# An antibody Fv against the quinol monooxygenase YgiN

A lysine on a strand of YgiN, a quinol monooxygenase from Pseudomonadota, was the landmark of this site. A tyrosine of the starting antibody both leaned on it and hydrogen-bonded to it. Mutations were tried one design after another, each built on the best design so far. All structures, and all verdicts on whether binding rose, fell or held, were computed rather than measured.

Target sequence: MYAVVVTFQIVPGKMGAFLPLMRENAATSQRQEDGCHRFDICTDPAHPNEVFLYELYSNRAAFDLHLTSDHFKEFDTQTTQMIAAKSVRTFQDVTT

Starting Fv: VH: QITLKESGPTLVKPTQTLTLTCTFSGFSIATDPGGSSWIRQPPGKALEWLASILREDFKYYNPSLKSRLTVTKDTSKNQVVLTMTNMDPVDTATYYCARSHQLIFDYWGQGTLVTVSS VL: DIQMTQSPSSLSTSVGDRVTITCRASQDIIYYLAWYQQKPGKAPKLLIYDATKLQSGVASRFSGSGSGTDFTFTISSLQPEDVATYFCQQAITDEPTFGQGTKLEIK

Computed backbone of the complex, before any changes:
Amino acid sequence: MYAVVVTFQIVPGKMGAFLPLMRENAATSQRQEDGCHRFDICTDPAHPNEVFLYELYSNRAAFDLHLTSDHFKEFDTQTTQMIAAKSVRTFQDVTT
Amino acid sequence: QITLKESGPTLVKPTQTLTLTCTFSGFSIATDPGGSSWIRQPPGKALEWLASILREDFKYYNPSLKSRLTVTKDTSKNQVVLTMTNMDPVDTATYYCARSHQLIFDYWGQGTLVTVSS
Amino acid sequence: DIQMTQSPSSLSTSVGDRVTITCRASQDIIYYLAWYQQKPGKAPKLLIYDATKLQSGVASRFSGSGSGTDFTFTISSLQPEDVATYFCQQAITDEPTFGQGTKLEIK
Repeated sequence: MYAVVVTFQIVPGKMGAFLPLMRENAATSQRQEDGCHRFDICTDPAHPNEVFLYELYSNRAAFDLHLTSDHFKEFDTQTTQMIAAKSVRTFQDVTT
Repeated sequence: QITLKESGPTLVKPTQTLTLTCTFSGFSIATDPGGSSWIRQPPGKALEWLASILREDFKYYNPSLKSRLTVTKDTSKNQVVLTMTNMDPVDTATYYCARSHQLIFDYWGQGTLVTVSS
Repeated sequence: DIQMTQSPSSLSTSVGDRVTITCRASQDIIYYLAWYQQKPGKAPKLLIYDATKLQSGVASRFSGSGSGTDFTFTISSLQPEDVATYFCQQAITDEPTFGQGTKLEIK
């Protein structure tokens, strides 16, 4: 299994537009990508502009397919100006 | 036209505190969704990122220098300020400010050379 | 931190030649890579972001490729104004790091 952890800082006032787009991307990824096994979206009222993702794929190649998908490209285009900062970490060894 | 200009001392003695100011023209740091960053370049060496500050004062620091760095902004003057304490001759470098979006630096100031010597 | 290693350290080539510079990351950075041009005595200029995307106003002879740990920057036909040092930079985390640079000269 291959895990991808993403932390976003969302431009203040843009969270209401961002979250529906992220939910659609997550739902479509899990529905259409055989290699996407989990796509969690975490928020915390204590950090109102922060979004945390936990994404789980079969392997690195499955994640590469996600990045080339039409639904990810549409999400990326729609949200790039809503994101103030983004940090990504990957994990090759996942125990479930 | 978006421009950035660094200002501050060009000569600093060891142990002193460096304060550099970046002045933005052609847009407002109060309303721009991007961030502002400081990067330095020692003569003939690689660029080193120092600090970033976002529109809502969210701040990132280079971990190796974090105890010496402070970044702030004054939106009324359209300025970002870097403070670096306990300067040493190895800190001699050209200091740049840059506009950043997701840590990609799309507009740079001209840079200011800061020499640290006795 | 993520170390970025460029190759070669310098090269000298002729106008009209194809130029290739490589950048290797110490760990997987996906496609979060930028390329910059720095002319002598000037600030860096962003050329390419997200490994392959050309910044607005940048000439089409510049291109980038790669993903993961190995990346390539290409000038399809070298021009006299392309004399500069070129840097890669990773942007996968909130702690960006730069390659040491590649000095490009014309024979």

Binder residues carry H: for the heavy chain or L: for the light chain, and target residues have no prefix. Numbering is sequential along each chain and follows no antibody scheme.

## CDR-H2 and CDR-L1

Variant H:F58→L had higher predicted affinity than the start and became the best design so far. In CDR-H2, both the old phenylalanine and the new leucine rested against Q9, on a target strand. A flexible aliphatic chain may have fitted there more easily than a rigid ring, though the contacts alone did not explain the gain.

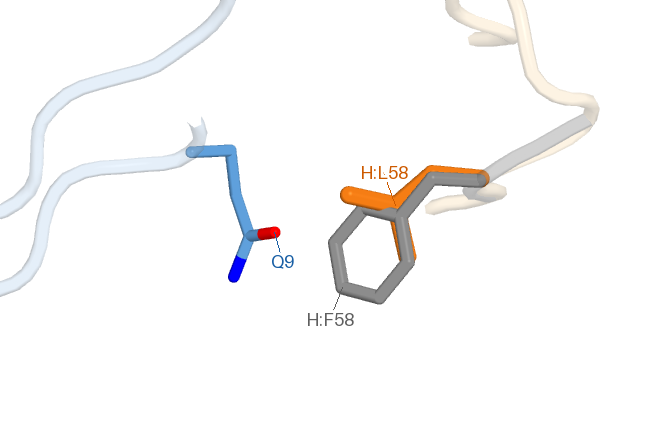
H:F58→L beside Q9, with the old side chain in gray, the new one in orange and the target in blue. Throughout, dashed lines are the polar contacts of just the one model drawn; the text goes by what most predictions agree on, which may be fewer bonds.

In the model, H:L54→M made the binder less sticky toward the target, so leucine stayed. This CDR-H2 leucine had packed against A84, whereas methionine only grazed A84 and A85. Alanine offers little surface, and a compact, branched side chain probably covered it better than a long, mobile one.

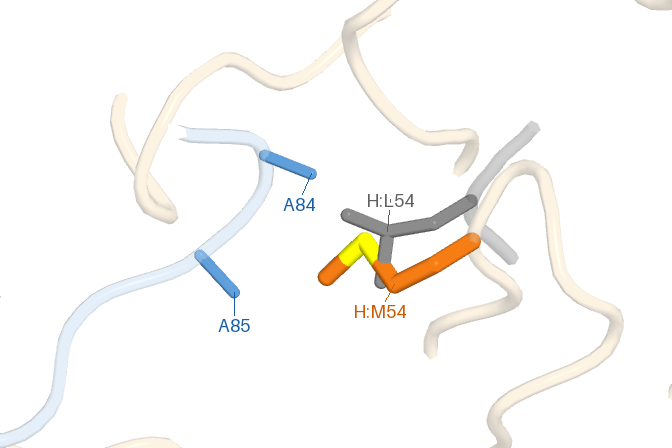
H:L54→M next to target residues A84 and A85.

L:Y31→W was predicted to impair binding and was dropped. The CDR-L1 tyrosine lay against the helical residue L67, and tryptophan kept that contact while also reaching F72. The larger ring may have been awkward to accommodate. Touching more of the target did not in itself make a better design.

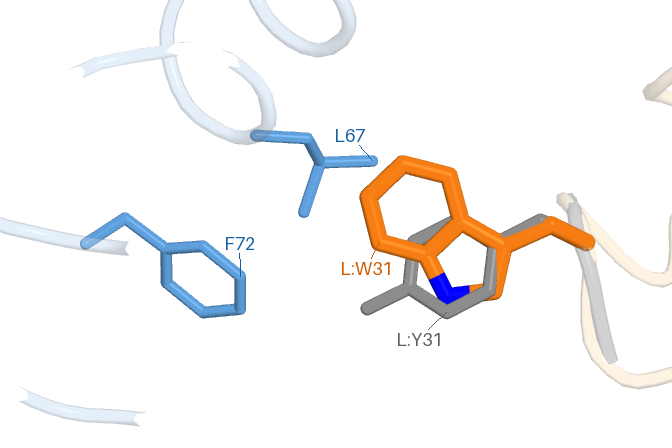
L:Y31→W with target residues L67 and F72.

## Around K86 and its strand

The H:L103→Q mutant was expected to bind far more avidly than the best design so far, and it was carried forward. Leucine at this CDR-H3 position had made no lasting contact, but glutamine hydrogen-bonded to the backbone of K86. Two more bonds to the target backbone appeared, from H:R55 to P12 and from H:Q102 to I83. An amide can pair with exposed backbone groups as a hydrocarbon cannot, and this anchor plausibly settled the neighboring loops too.

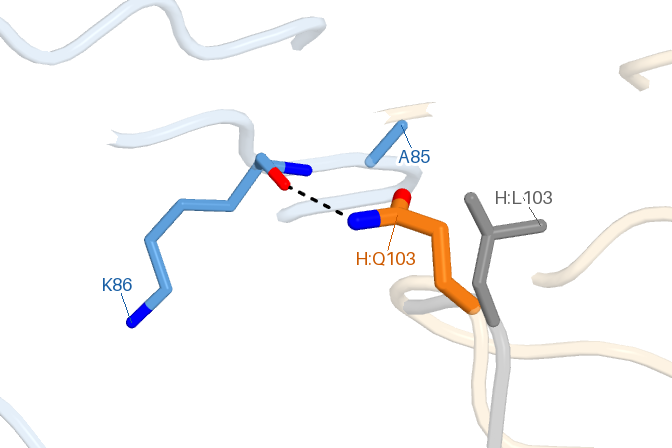
H:L103→Q alongside target residues A85 and K86.

Variant H:H101→Y/L:Y32→Q had much lower predicted affinity, and neither mutation was kept. In CDR-H3, histidine had bonded to the backbone of T80 and I83 and touched A84. Tyrosine kept those bonds, added one to the Q81 backbone and packed against T80 and I83 instead. Elsewhere, H:P33 gained contact with V11 and H:R55 with P12.

In CDR-L1, however, L:Y32 had hydrogen-bonded to K86 and covered both K86 and V88, while glutamine merely brushed K86. Losing that aromatic cover was a plausible cause, but the two mutations were not tested separately.

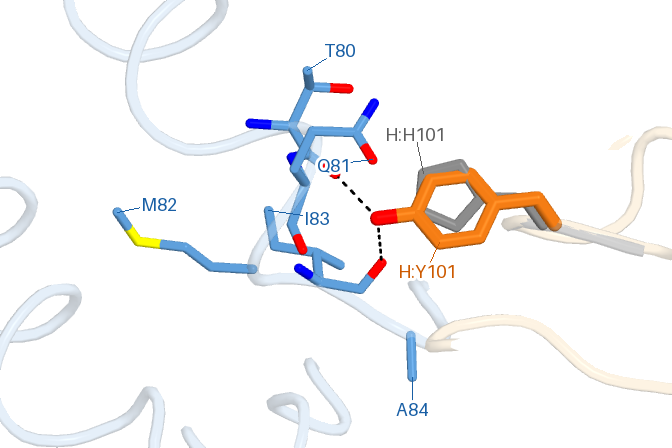
H:H101→Y near the target stretch from T80 to A84.

L:I30→Q left the modelled binder much less sticky and was discarded. This CDR-L1 isoleucine had bridged F63 on a helix and T90 on a strand. The mutant could not be placed reliably on the target, so its contacts were unknown. A polar amide was presumably a poor match for this largely nonpolar patch.

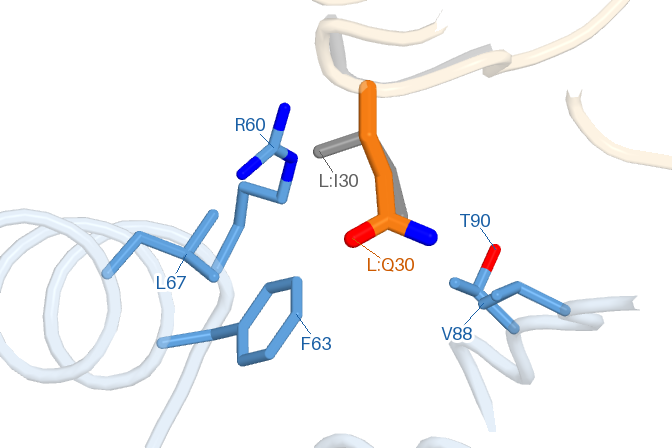
L:I30→Q, laid onto the earlier design's pose, among target residues R60, F63, L67, V88 and T90.

By the calculations, H:G35→V probably made no difference to binding, and glycine was retained. This CDR-H1 position had lacked a stable contact, and valine only just reached A84. H:P33 gained packing with V11 and H:Q102 with K86, while H:Q102 lost its bond to the I83 backbone. These small shifts may have offset one another.

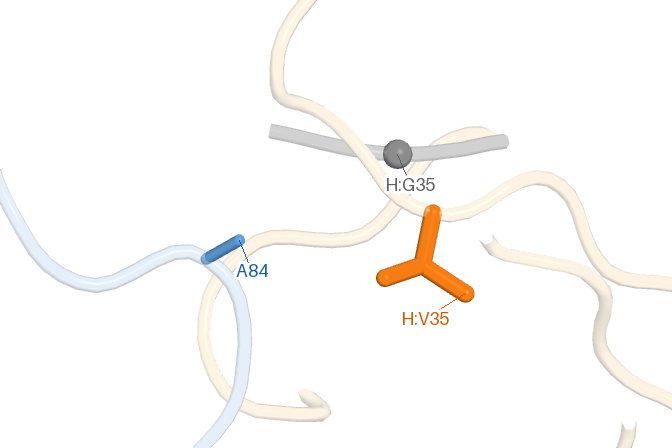
H:G35→V close to target residue A84.

## The P12 loop and the light-chain aspartates

The H:E56→Q/L:D28→W mutant was expected to bind less avidly than the best design so far and was set aside. In CDR-H2, glutamine rested on P12 as glutamate had. In CDR-L1, tryptophan replaced a salt bridge to R60 with simple packing against that arginine. The design removed two negative charges and added a bulky ring at once, so the cost could not be assigned to either position.

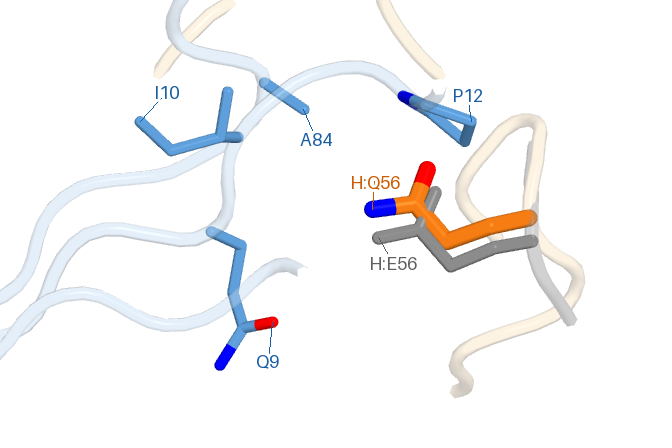
H:E56→Q with target residues Q9, I10, P12 and A84.

Variant L:D94→T showed higher computed affinity and became the best design so far. The CDR-L3 aspartate had only skimmed S87, and threonine made similarly faint contact with A85 and S87. Such light contacts did not account for the gain. One possibility was that a neutral side chain cost less than a carboxylate to draw partly out of water.

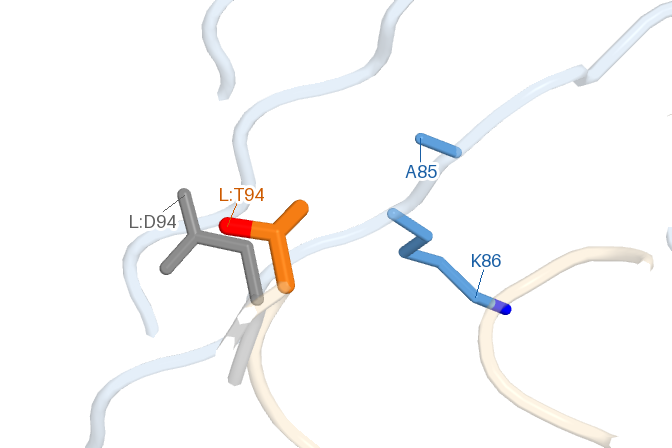
L:D94→T near target residues A85 and K86.

H:P33→V rendered the binder neither more nor less sticky in the prediction, so proline remained. In CDR-H1, proline had been in glancing contact with V11, Q81 and A84, whereas valine sat more firmly against V11. Either small nonpolar residue seemed adequate here.

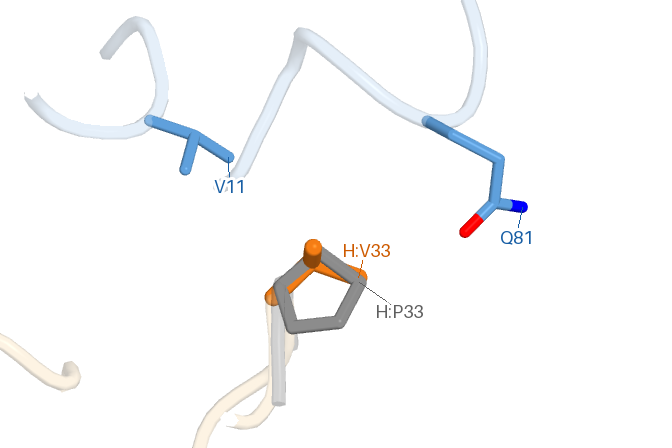
H:P33→V with target residues V11 and Q81.

H:E56→D/H:H101→L was predicted to improve binding, and both mutations were carried forward. The shorter aspartate stayed against P12 and added a hydrogen bond to N49, in another target loop. Leucine gave up histidine's bonds to the backbone of T80 and I83 and lay only loosely by T80, Q81, I83 and A84.

Packing also appeared between H:P33 and V11, H:L54 and A84, and H:R55 and P12, while L:D28 lost a hydrogen bond to Y2. The heavy chain may have seated more snugly overall, but neither mutation could be credited alone.

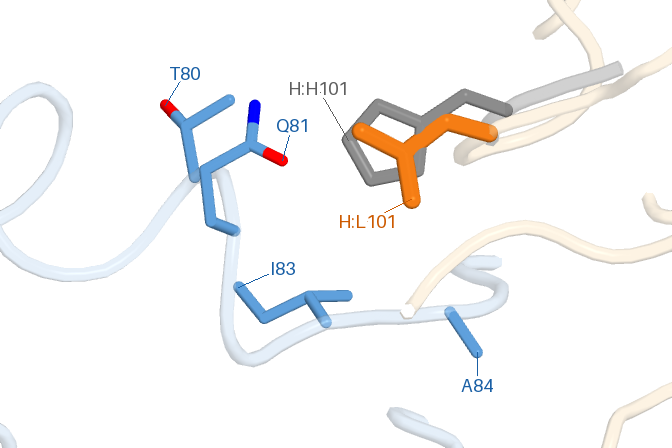
H:H101→L facing target residues T80, Q81, I83 and A84.

## The target helices and Q9

The H:Q102→W/L:D28→W mutant was expected to bind far less avidly than the best design so far and was rejected. In CDR-H3, tryptophan preserved glutamine's hydrogen bonds to the backbone of T80, I83 and A84, and it packed against T80 as well as I83. The CDR-L1 tryptophan again traded the R60 salt bridge for packing. These contacts did not explain so large a drop. Both designs containing L:D28→W had fared poorly, which cast suspicion on bulk at that position without isolating it.

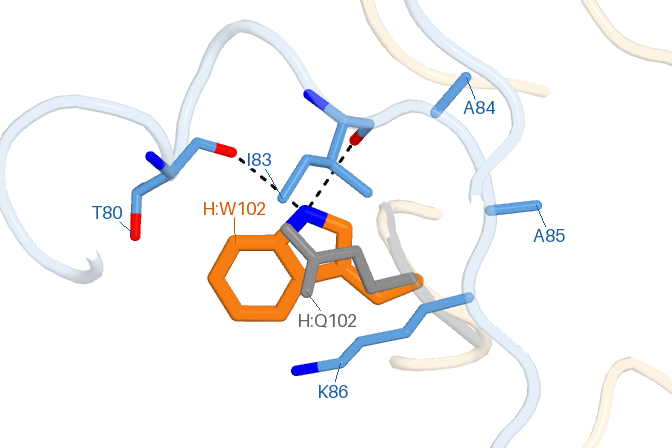
H:Q102→W among target residues T80, I83, A84, A85 and K86.

Variant H:L58→K had predicted affinity similar to that of the best design so far, and leucine was kept. Lysine loosened this CDR-H2 position's contact with Q9, while nearby H:Y60 came to rest on A85. The position apparently tolerated a flexible chain whether or not it was charged.

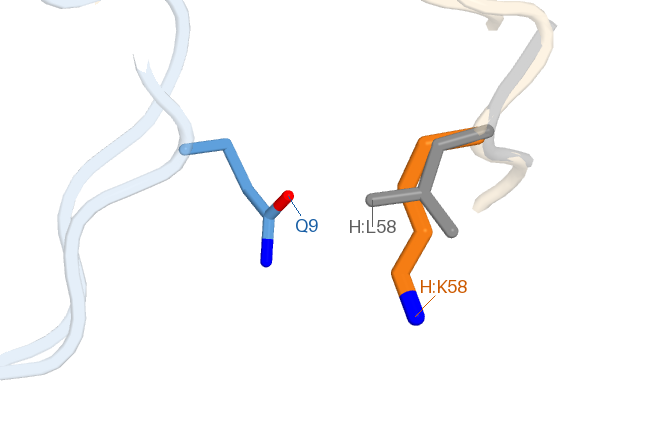
H:L58→K beside target residue Q9.

As modelled, L:Y31→P left the binder about as sticky as before and was not adopted. Proline lost the CDR-L1 contact with L67, and neighboring L:Y32 lost its hydrogen bond to K86. New hydrogen bonds, from H:Q102 to K86 and from L:S67 to R60, may have compensated. A ring against L67 thus appeared dispensable, even though enlarging it had been unfavorable.

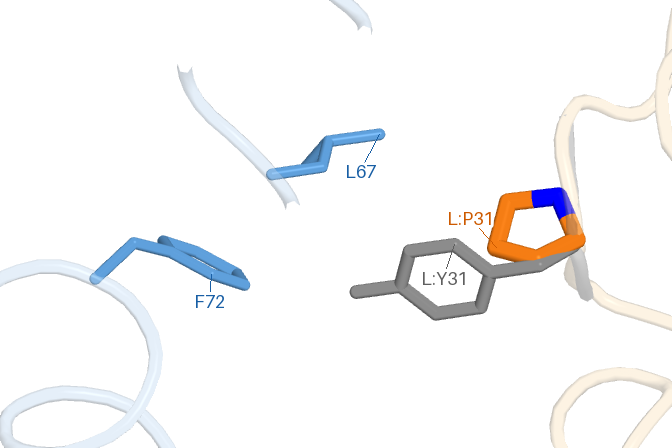
L:Y31→P with target residues L67 and F72.

L:D28→G was computed to make little or no difference to binding, so aspartate stayed. Glycine removed the CDR-L1 salt bridge to R60 and made no lasting contact of its own. Salt bridges often contribute little, because both partners are also well solvated when apart. Loss of this one was therefore unlikely to be the whole explanation for the two L:D28→W designs.

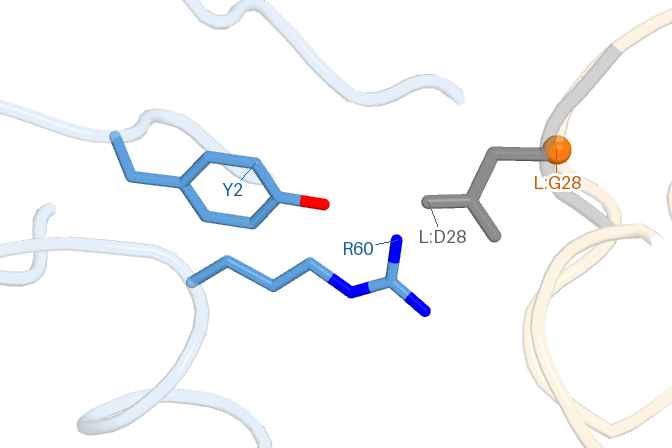
L:D28→G near target residues Y2 and R60.

## The interface as a whole

The best design overall carried H:F58→L/H:L103→Q/L:D94→T/H:E56→D/H:H101→L. Its predicted binding was far better than that of the start, and its interface was modelled with confidence.

Final Fv: VH: QITLKESGPTLVKPTQTLTLTCTFSGFSIATDPGGSSWIRQPPGKALEWLASILRDDLKYYNPSLKSRLTVTKDTSKNQVVLTMTNMDPVDTATYYCARSLQQIFDYWGQGTLVTVSS VL: DIQMTQSPSSLSTSVGDRVTITCRASQDIIYYLAWYQQKPGKAPKLLIYDATKLQSGVASRFSGSGSGTDFTFTISSLQPEDVATYFCQQAITTEPTFGQGTKLEIK

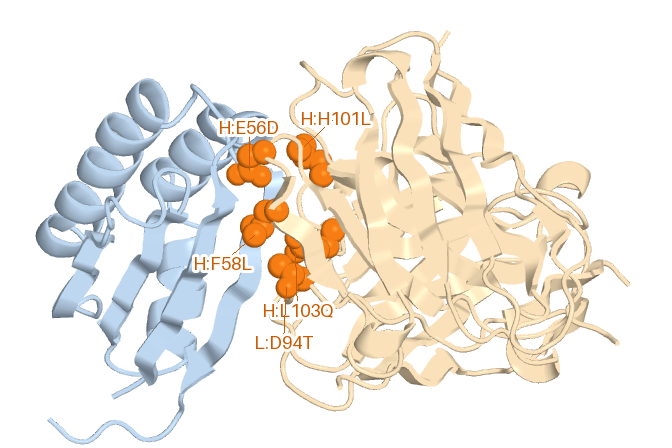
The whole final complex, with the target in pale blue, the binder in pale orange and side chains that differ from the start as orange spheres.

The predictions favored a binder that satisfied the target's exposed backbone between T80 and V88. Glutamines H:Q102 and H:Q103 bonded to T80, I83, A84 and K86, and the main chain of L:I92 paired with that of V88. The amide at H:Q103 gave the clearest gain of any single mutation.

Around that polar core, the predictions favored branched nonpolar side chains: L:I30 against F63 and V88, and H:L54 against Q9 and A84. An aromatic L:Y32 over K86 and V88 also seemed worth keeping, although it was changed only in a double mutant. Leucine or lysine served at H:58, and neutral threonine was preferred to aspartate at L:94. A short acid at H:56, reaching N49, was favored together with leucine at H:101.

The changes to avoid were a polar amide at L:30, methionine at H:54 and tryptophan at L:31, with less certain warnings against tryptophan at L:28 and H:102. In these models, YgiN rewarded backbone hydrogen bonds and compact packing more than added aromatic bulk.